The target is a DUF1499 domain-containing protein from Thermoactinomycetaceae.

Target sequence: MSGMKRFFSGITETGEHAAETDLKTHYYRARAAEAGERLLQLPKQNPSFKLIHYDQERGEVMFEYKNALGLTHDIVVTIFSITPIRSAVDIHAAIRGRIFDFGWNRKIVRLIYAHLNQTLTTESGA

Starting nanobody, numbered sequentially: DVQLQASGGGSVQAGGSLRLSCVASQNISFFPYMGWYRQVPGSQRERVALIILGSIDYAGSVEGRFTISRDNAKNSIYLQMNNLKPEDSAVYYCRAGPRDTYWGQGTQVTVSS

Co-folded model of the target and the binder:
């Protein structure tokens, strides 16, 4: 029942070993600071995102996202410097209010990665 | 680097309550990810409760019985555990952040039937 438990948890997270490709860690030919700066531009492209805080030293970008039903999601994007010119990006998304997500978190993950994919050069994880 | 110290464990009979505390070495006001995990010998650590910014999530097995909270003024994270069951016996660990996790020492919770 692992998929059922995760479905009811209200949290969606990416990782190297995620079963779904769109939830796997994404890699970019970019410095960590550059990836962070691209993420800071996301609210201008999509006003449903609101920047809460960017911790450049920790590589953490924090958003709120308001979905079409007016419900708030909390998002943490974590940027890992793999080499001086290569970064990995993971995303944790949660729906506020301890309610059923209905797949909105996964859609948000896709929106964030789509933004990065359009503004940075993607690389394979290997 | 963030250092975490968990405390407040002990022995209690089933149906009892305990409150765990976790003190961070630095200001946690902008820590986006804080949680409690537990581990029994021979098993992997499992997530018990998690705060992500304004969102809170619990493992199904503790829903309605456990409450996670934080006090930024004391750089502390708490786990209030009510209606404890023998299955809740474990070493409990706290975590701050998905990136730079320092688990610290755990605190033992033992629930007798």
């Amino acid at each position: 029942m692992s998929g059922m438990k995760r479905f009811f948890s209200g949290i969606t997270e990416t990782g190297e070993h995620a079963a779904e490709t769109d939830l796997k860690t994404h890699y970019y030919r970019a410095r960590a600071a550059e990836a962070g700066e691209r993420l800071l531009q996301l609210p201008k492209q999509n006003p449903s995102f609101k920047l809460i805080h960017y911790d450049q030293e920790r590589g953490e970008v924090m958003f709120e996202y308001k979905n079409a039903l007016g419900l708030t999601h909390d998002i943490v994007v974590t940027i890992f410097s793999i080499t001086p010119i290569r970064s990995a990006v993971d995303i944790h998304a949660a729906i506020r209010g301890r309610i059923f997500d209905f797949g909105w978190n996964r859609k948000i993950v896709r929106l964030i990665y789509a933004h990065l994919n359009q503004t940075l050069t993607t690389e394979s994880g290997a | 680097d963030v250092q975490l110290q968990a405390s407040g464990g002990g022995s209690v009979q089933a149906g009892g309550s305990l409150r765990l505390s976790c003190v961070a070495s630095q200001n946690i006001s902008f820590f986006p990810y804080m949680g409690w995990y537990r581990q029994v010998p021979g098993s992997q650590r499992e997530r018990v409760a998690l705060i992500i910014l304004g969102s809170i999530d619990y493992a199904g097995s503790v829903e309605g019985r456990f409450t996670i909270s934080r006090d930024n003024a004391k750089n502390s994270i708490y786990l209030q555990m009510n209606n404890l069951k023998p299955e809740d016996s474990a070493v409990y660990y706290c975590r701050a952040g998905p990136r730079d996790t320092y688990w610290g020492q755990g605190t033992q919770v033992t629930v007798s039937s």

All structures and binding outcomes here are computer predictions, with nothing measured.

What does Ile56→Leu do in the binder's CDR2?

Result: It is expected to hurt greatly. Ile56 only grazes target Arg98, yet the mutant has no reliable pose. So faint a contact does not explain the loss.

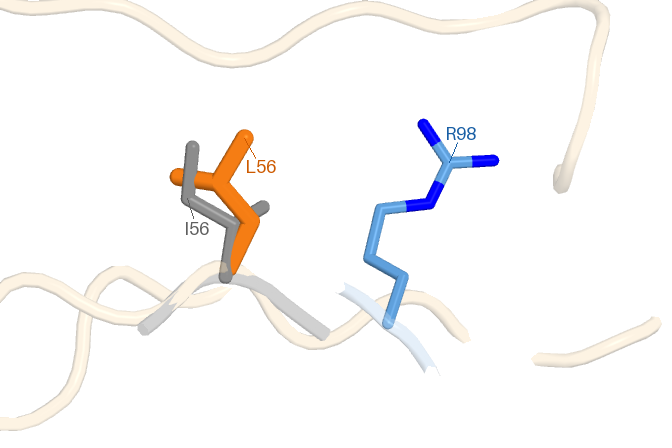
Ile56→Leu overlaid on the earlier pose near target Arg98, with the old side chain gray, the new one orange and target residues blue. Dashes in these pictures mark polar contacts in a single prediction; only those that persist from model to model count as bonds in the text.

How do Leu50→Trp, Ile52→His and Gly54→Gln fare together in CDR2?

Result: They come out far behind in the prediction, with no dependable pose. Leu50 and Ile52 rested on target Ile11, and Gly54's backbone bonded to target Asp74. Bulkier or more polar residues may fit this patch poorly.

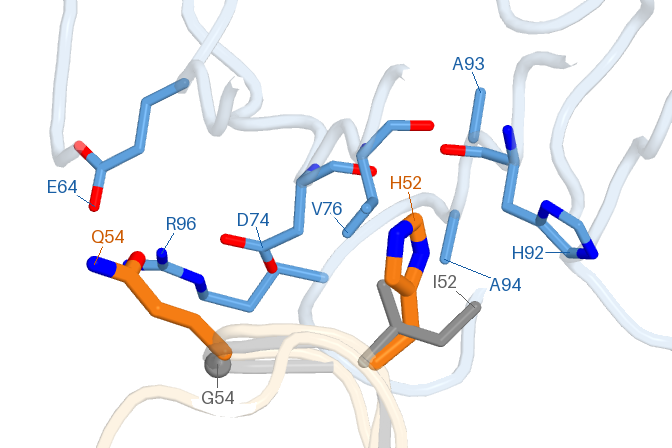
Ile52→His and Gly54→Gln overlaid on the earlier pose near target Asp74, Val76 and Ala94.

What about Ile52→Leu with Asp57→Ala in the same loop?

Result: The pair is computed to be favorable and becomes the current lead. Residue 52 moves from target Ile11, Asp74 and Ala94 to Val76, His92 and Ala93, while Ala57 stays against target Ile11 without a charge. Better nonpolar packing may outweigh the binder's lost contacts with target Arg98.

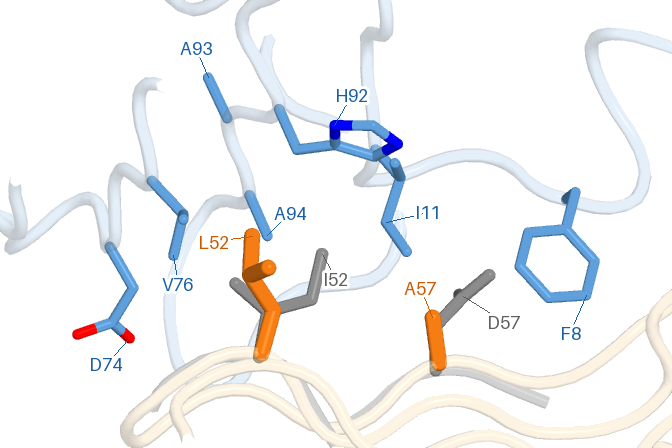
Ile52→Leu and Asp57→Ala beside target Ile11, Val76, His92 and Ala93.

What happens with Ile28→Val, Gly54→Glu, Pro98→Arg and Arg99→Gly, spread over all three CDRs?

Result: A large loss is predicted, and the pose becomes uncertain. Binder Pro98 lay on target His92, and Arg99 lay on target Phe80 while pairing with Asp90. Glycine cannot replace that long charged side chain, though any of the edits could contribute.

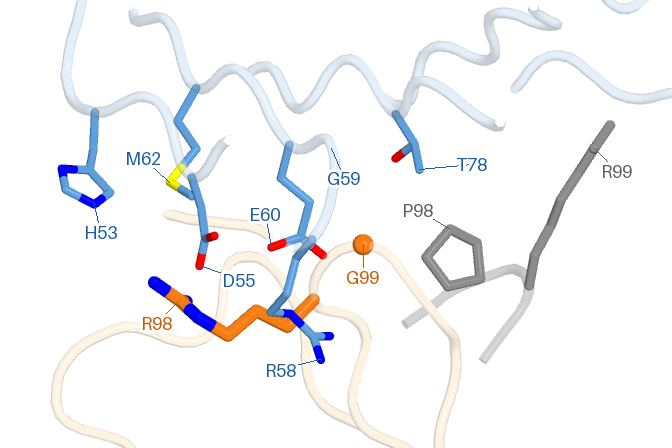
Pro98→Arg and Arg99→Gly overlaid on the earlier pose near target Arg58, Glu60 and Thr78.

How does the binder respond to Phe31→Trp in CDR1 with Leu52→Trp and Ala59→Met in CDR2?

Result: This mutant is computed to be strongly unfavorable and finds no convincing pose. Phe31 leaned on target Arg58, and Leu52 sat against target Val76, His92 and Ala93, where an indole ring may be too large.

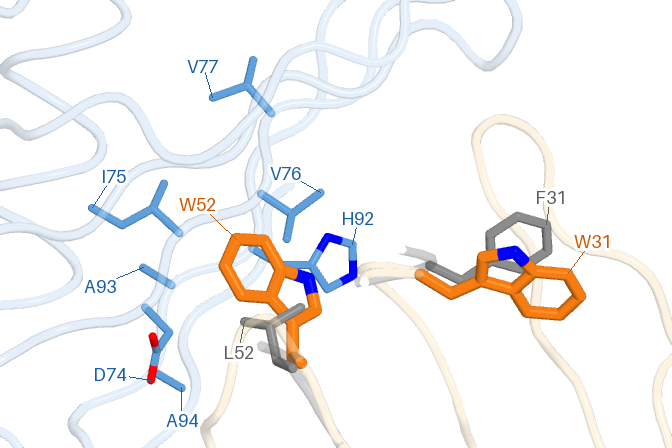
Leu52→Trp and Phe31→Trp overlaid on the earlier pose, with target Val76, His92 and Ala93.

Where do the CDR2 edits Leu53→Gly, Ser55→Tyr and Ala59→Leu take the design?

Result: It falls far behind in the prediction, without a settled pose. Leu53 covered target Met62, Asp74 and Val76, and Ser55 hydrogen-bonded to that aspartate. Glycine gives up the packing, and tyrosine probably cannot put its hydroxyl where serine does.

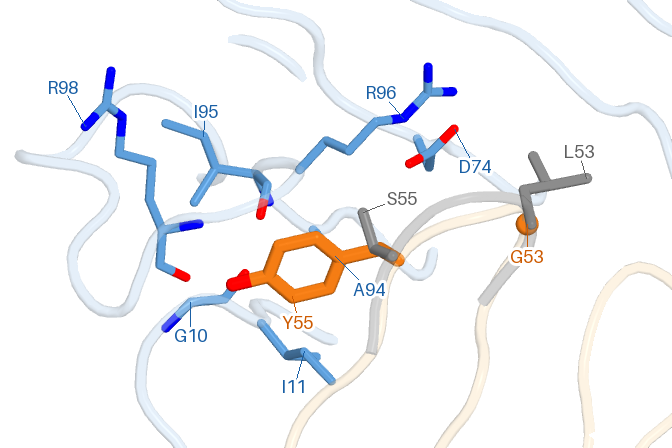
Ser55→Tyr and Leu53→Gly overlaid on the earlier pose near target Asp74, Ala94 and Arg96.

What follows from Gly54→Lys, Ala57→Val and Ala59→Gln in CDR2, plus Ala96→Trp in CDR3?

Result: The set is expected to help, and all four edits enter the current lead. Val57 reaches target Ser9 as well as Ile11, and Gln59 brushes target Lys5. Lys54 trades a backbone bond to target Asp74 for packing on Arg96, despite their like charges, and Trp96 likewise swaps a backbone bond for packing at target Arg58. The added contact may explain the gain.

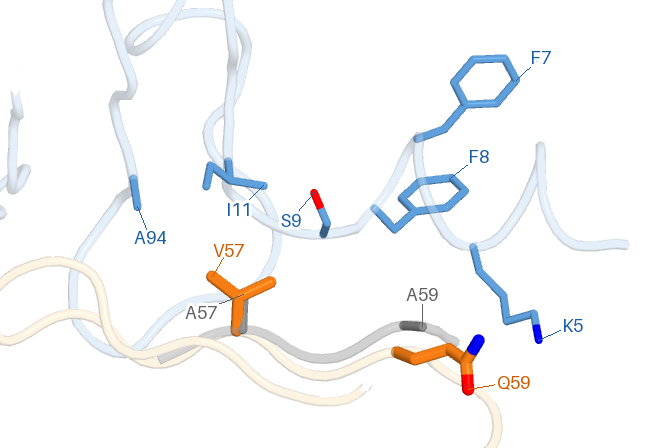
Ala57→Val and Ala59→Gln beside target Lys5, Ser9 and Ile11.

How do Phe30→Ser, Leu52→Ile, Lys54→Gln and Pro98→Gly play out across the CDRs?

Result: They are expected to hurt badly, even though Ser30 and Gln54 gain hydrogen bonds to target Arg58 and Arg96, respectively. Phe30's contact with target His53 disappears, Ile52 returns to target Ile11 and Ala94, and Gly98 leaves target His92. The new bonds apparently cannot repay the lost packing.

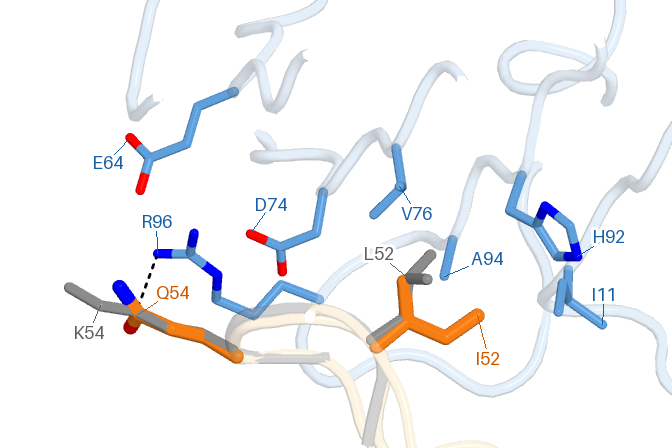
Leu52→Ile and Lys54→Gln among target Ile11, Val76, His92 and Arg96.

What comes of Lys54→Glu in CDR2 with Arg99→Leu in CDR3?

Result: The prediction puts this mutant far behind, with no trustworthy pose. Glutamate might seem a natural partner for target Arg96, but target Asp74 is also nearby and could repel it. Replacing Arg99, which lay on target Phe80, could equally be responsible.

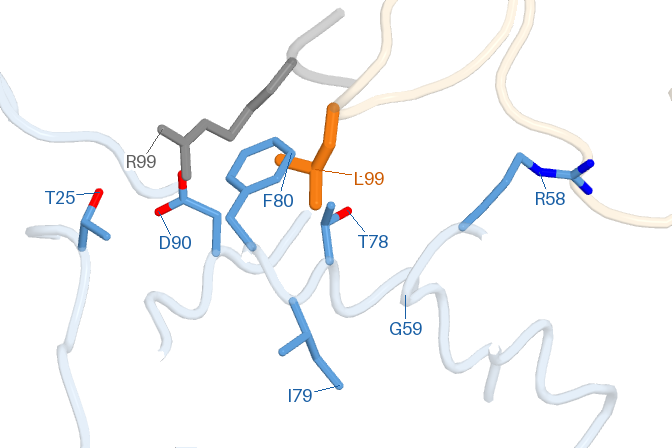
Arg99→Leu overlaid on the earlier pose near target Thr78, Phe80 and Asp90.

What if Tyr33→Leu in CDR1 accompanies the reversions Gln59→Ala and Trp96→Ala?

Result: This comes out ahead in the prediction and is the new current lead. Leu33 only skims target His92, where tyrosine packed, and Ala96 lets go of target Arg58. However, Ala59 meets target Phe8, and binder Leu50, Leu52 and Val57 gain target Ile11, Ala94 and Gly10, respectively. Smaller side chains may let CDR2 settle closer.

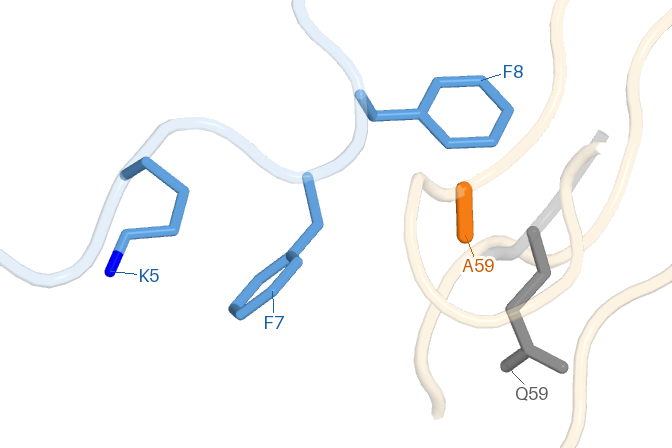
Gln59→Ala beside target Lys5, Phe7 and Phe8.

How does Phe31→Met in CDR1 combine with Leu50→Glu and Ser55→Asn in CDR2?

Result: The combination is computed to be very unfavorable. Met31 gains packing on target Arg58, but Glu50 loses target Phe8 and brings negative charge near Glu13. Asn55 bonds to the backbone of target Ile95, giving up serine's bonds to Asp74 and Ala94, probably a poor exchange.

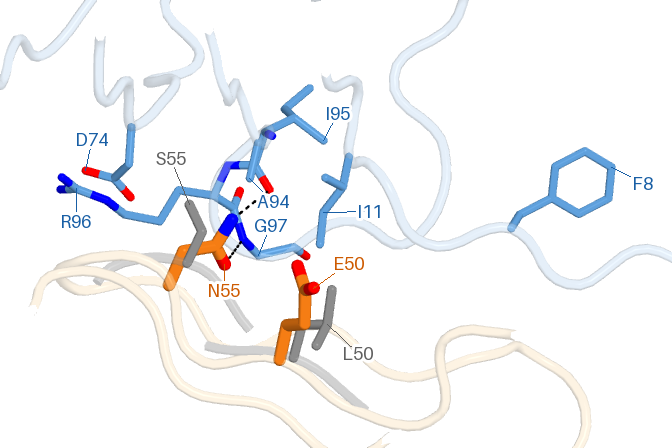
Ser55→Asn and Leu50→Glu near target Phe8, Ile11, Asp74 and Ile95.

What is the effect of Leu50→Asp and Leu53→Phe in CDR2?

Result: They are expected to hurt. Asp50 abandons target Phe8 and Ile11 and sits near Glu13, again suggesting that an acid is unwelcome here. Phe53 keeps target Met62 and Asp74 but exchanges Val76 for target Ile52.

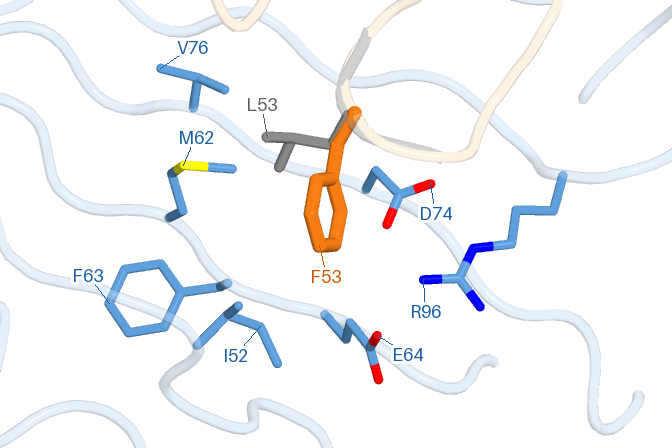
Leu53→Phe among target Ile52, Met62, Asp74 and Val76.

What do Phe30→Tyr, Leu53→Arg and Pro98→Gln bring, one in each CDR?

Result: The mutant comes out behind in the prediction despite new polar contacts. Tyr30 bonds to target Arg58, Gln98 to target Glu60, and Arg53 forms salt bridges with target Glu64 and Asp74. Possible costs are that Arg53 leaves target Val76 and approaches the like-charged Arg96, and that binder Arg99 loses its backbone partner, target Ile79.

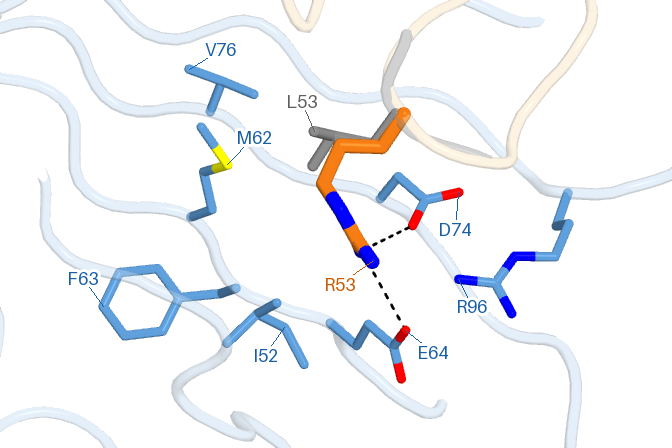
Leu53→Arg near target Glu64, Asp74, Val76 and Arg96.

What do Tyr58→Asn in CDR2 and Arg95→Ser in CDR3 do?

Result: They are computed to be about neutral and are not kept. Tyr58's faint contacts with target Phe7 and Phe8 vanish, as do Arg95's salt bridge to target Glu13 and Leu50's contact with target Ile11. These seem dispensable here.

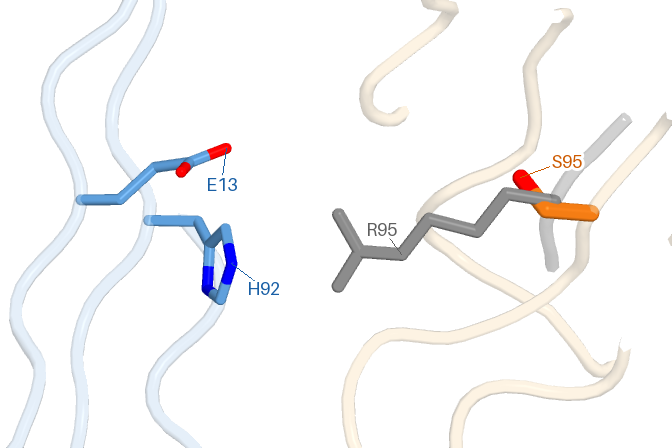
Arg95→Ser near target Glu13 and His92.

How does Pro32→Arg fare in CDR1?

Result: It is expected to help and joins the current lead. Arginine keeps proline's packing on target Glu60, Met62 and Val76 and adds salt bridges to target Asp55 and Glu60, despite the positive Arg58 close by. This lone edit earns the credit, probably because it adds charge pairing without sacrificing packing.

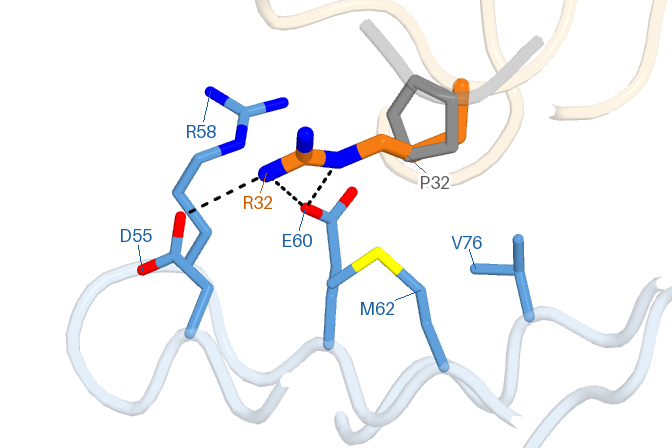
Pro32→Arg beside target Asp55, Arg58, Glu60, Met62 and Val76.

What happens with Leu53→Ile and Ser55→Val in CDR2?

Result: The pair lands far behind in the prediction, and the pose shifts. Valine has no hydroxyl for target Asp74 and ends up on His53, while Ile53 leaves target Met62, Asp74 and Val76. Binder Arg32, Leu50 and Leu52 lose contacts too, suggesting that the edited stretch helps position the whole nanobody.

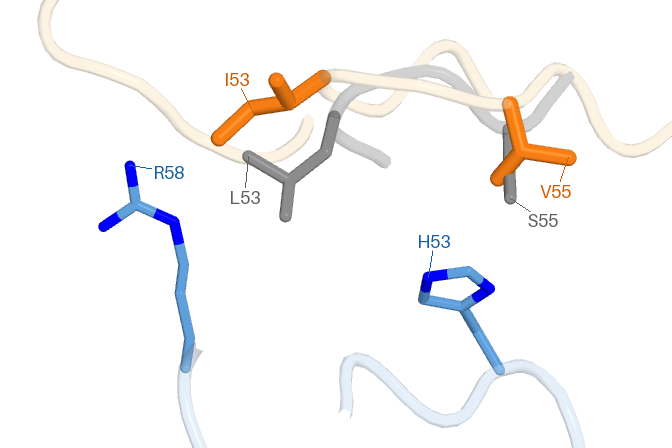
Ser55→Val and Leu53→Ile near target His53 and Arg58, with the old binder laid onto the new pose.

What about Arg32→Tyr, Leu53→Val, Lys54→Leu and Arg99→Leu, spanning the CDRs?

Result: They are computed to be highly unfavorable. Much packing survives, including Leu54 on target Arg96, but Tyr32 forfeits both salt bridges and Val53 misses target Val76. Leu99 cannot make arginine's hydrogen bonds to the backbone of target Arg58 and Ile79. Nonpolar contact alone seems insufficient.

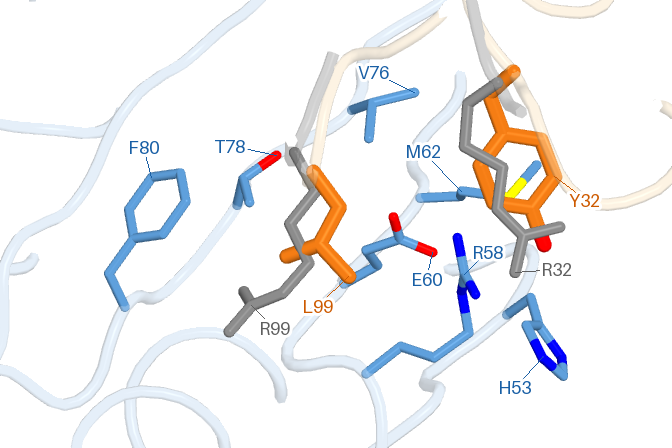
Arg99→Leu and Arg32→Tyr near target Arg58, Glu60, Met62 and Phe80.

How do the CDR edits Arg32→Leu, Leu53→Arg, Ser55→Arg and Arg99→Glu turn out?

Result: They are expected to hurt severely, and no credible pose emerges. The arginines that bonded to target Asp55, Glu60 and the backbone are gone, while two new ones may crowd target Asp74 and repel Arg96.

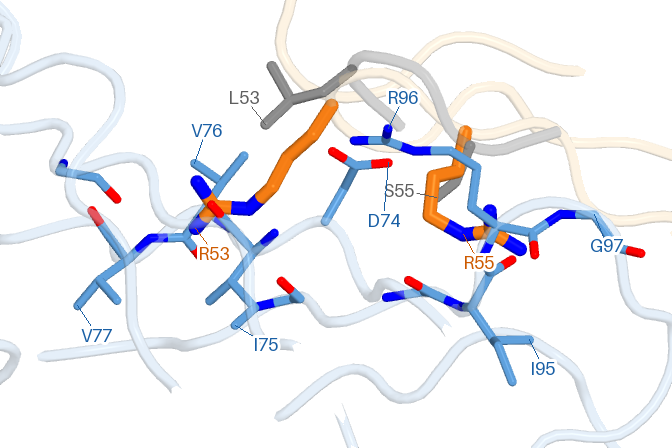
Ser55→Arg and Leu53→Arg overlaid on the earlier pose near target Asp74, Val76 and Arg96.

What does Thr101→Ser do in CDR3?

Result: The prediction is essentially unchanged, and threonine stays. Neither side chain makes lasting contact with the target.

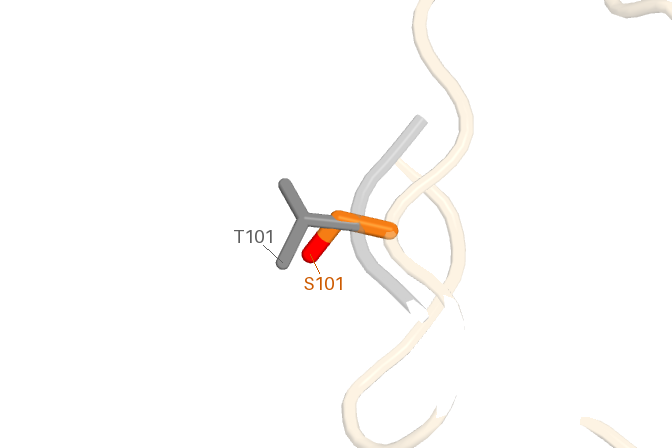
Thr101→Ser, with no target residue close enough to draw.

The best design overall carries Pro32→Arg, Tyr33→Leu, Ile52→Leu, Gly54→Lys and Asp57→Val. It comes out far ahead of the start in the prediction, with a confidently modelled interface.

Final sequence: DVQLQASGGGSVQAGGSLRLSCVASQNISFFRLMGWYRQVPGSQRERVALILLKSIVYAGSVEGRFTISRDNAKNSIYLQMNNLKPEDSAVYYCRAGPRDTYWGQGTQVTVSS

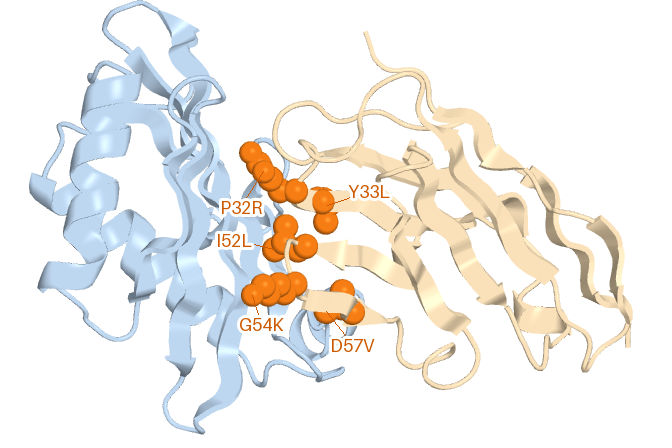
The final complex, with the target pale blue, the binder pale orange and side chains that differ from the start as orange spheres.

For this target, the predictions favor moderately sized nonpolar side chains in CDR2: Leu52 against target Val76, His92 and Ala94, Leu53 against target Met62 and Val76, and Leu50 and Val57 on target Ile11. Beside them they favor the small hydroxyl of Ser55 at target Asp74, and they tolerate Lys54 along target Arg96. In the other loops they favor Arg32 pairing with target Asp55 and Glu60, Pro98 on target His92, and Arg99 bonding to the target backbone while resting on Thr78 and Phe80.

They disfavor designs with acids at binder positions 50 or 54, large rings at 52, or replacements for Leu53, Ile56, Ser55 or Arg99, although most of that evidence comes from combined edits. New polar bonds look most useful when the existing packing is preserved.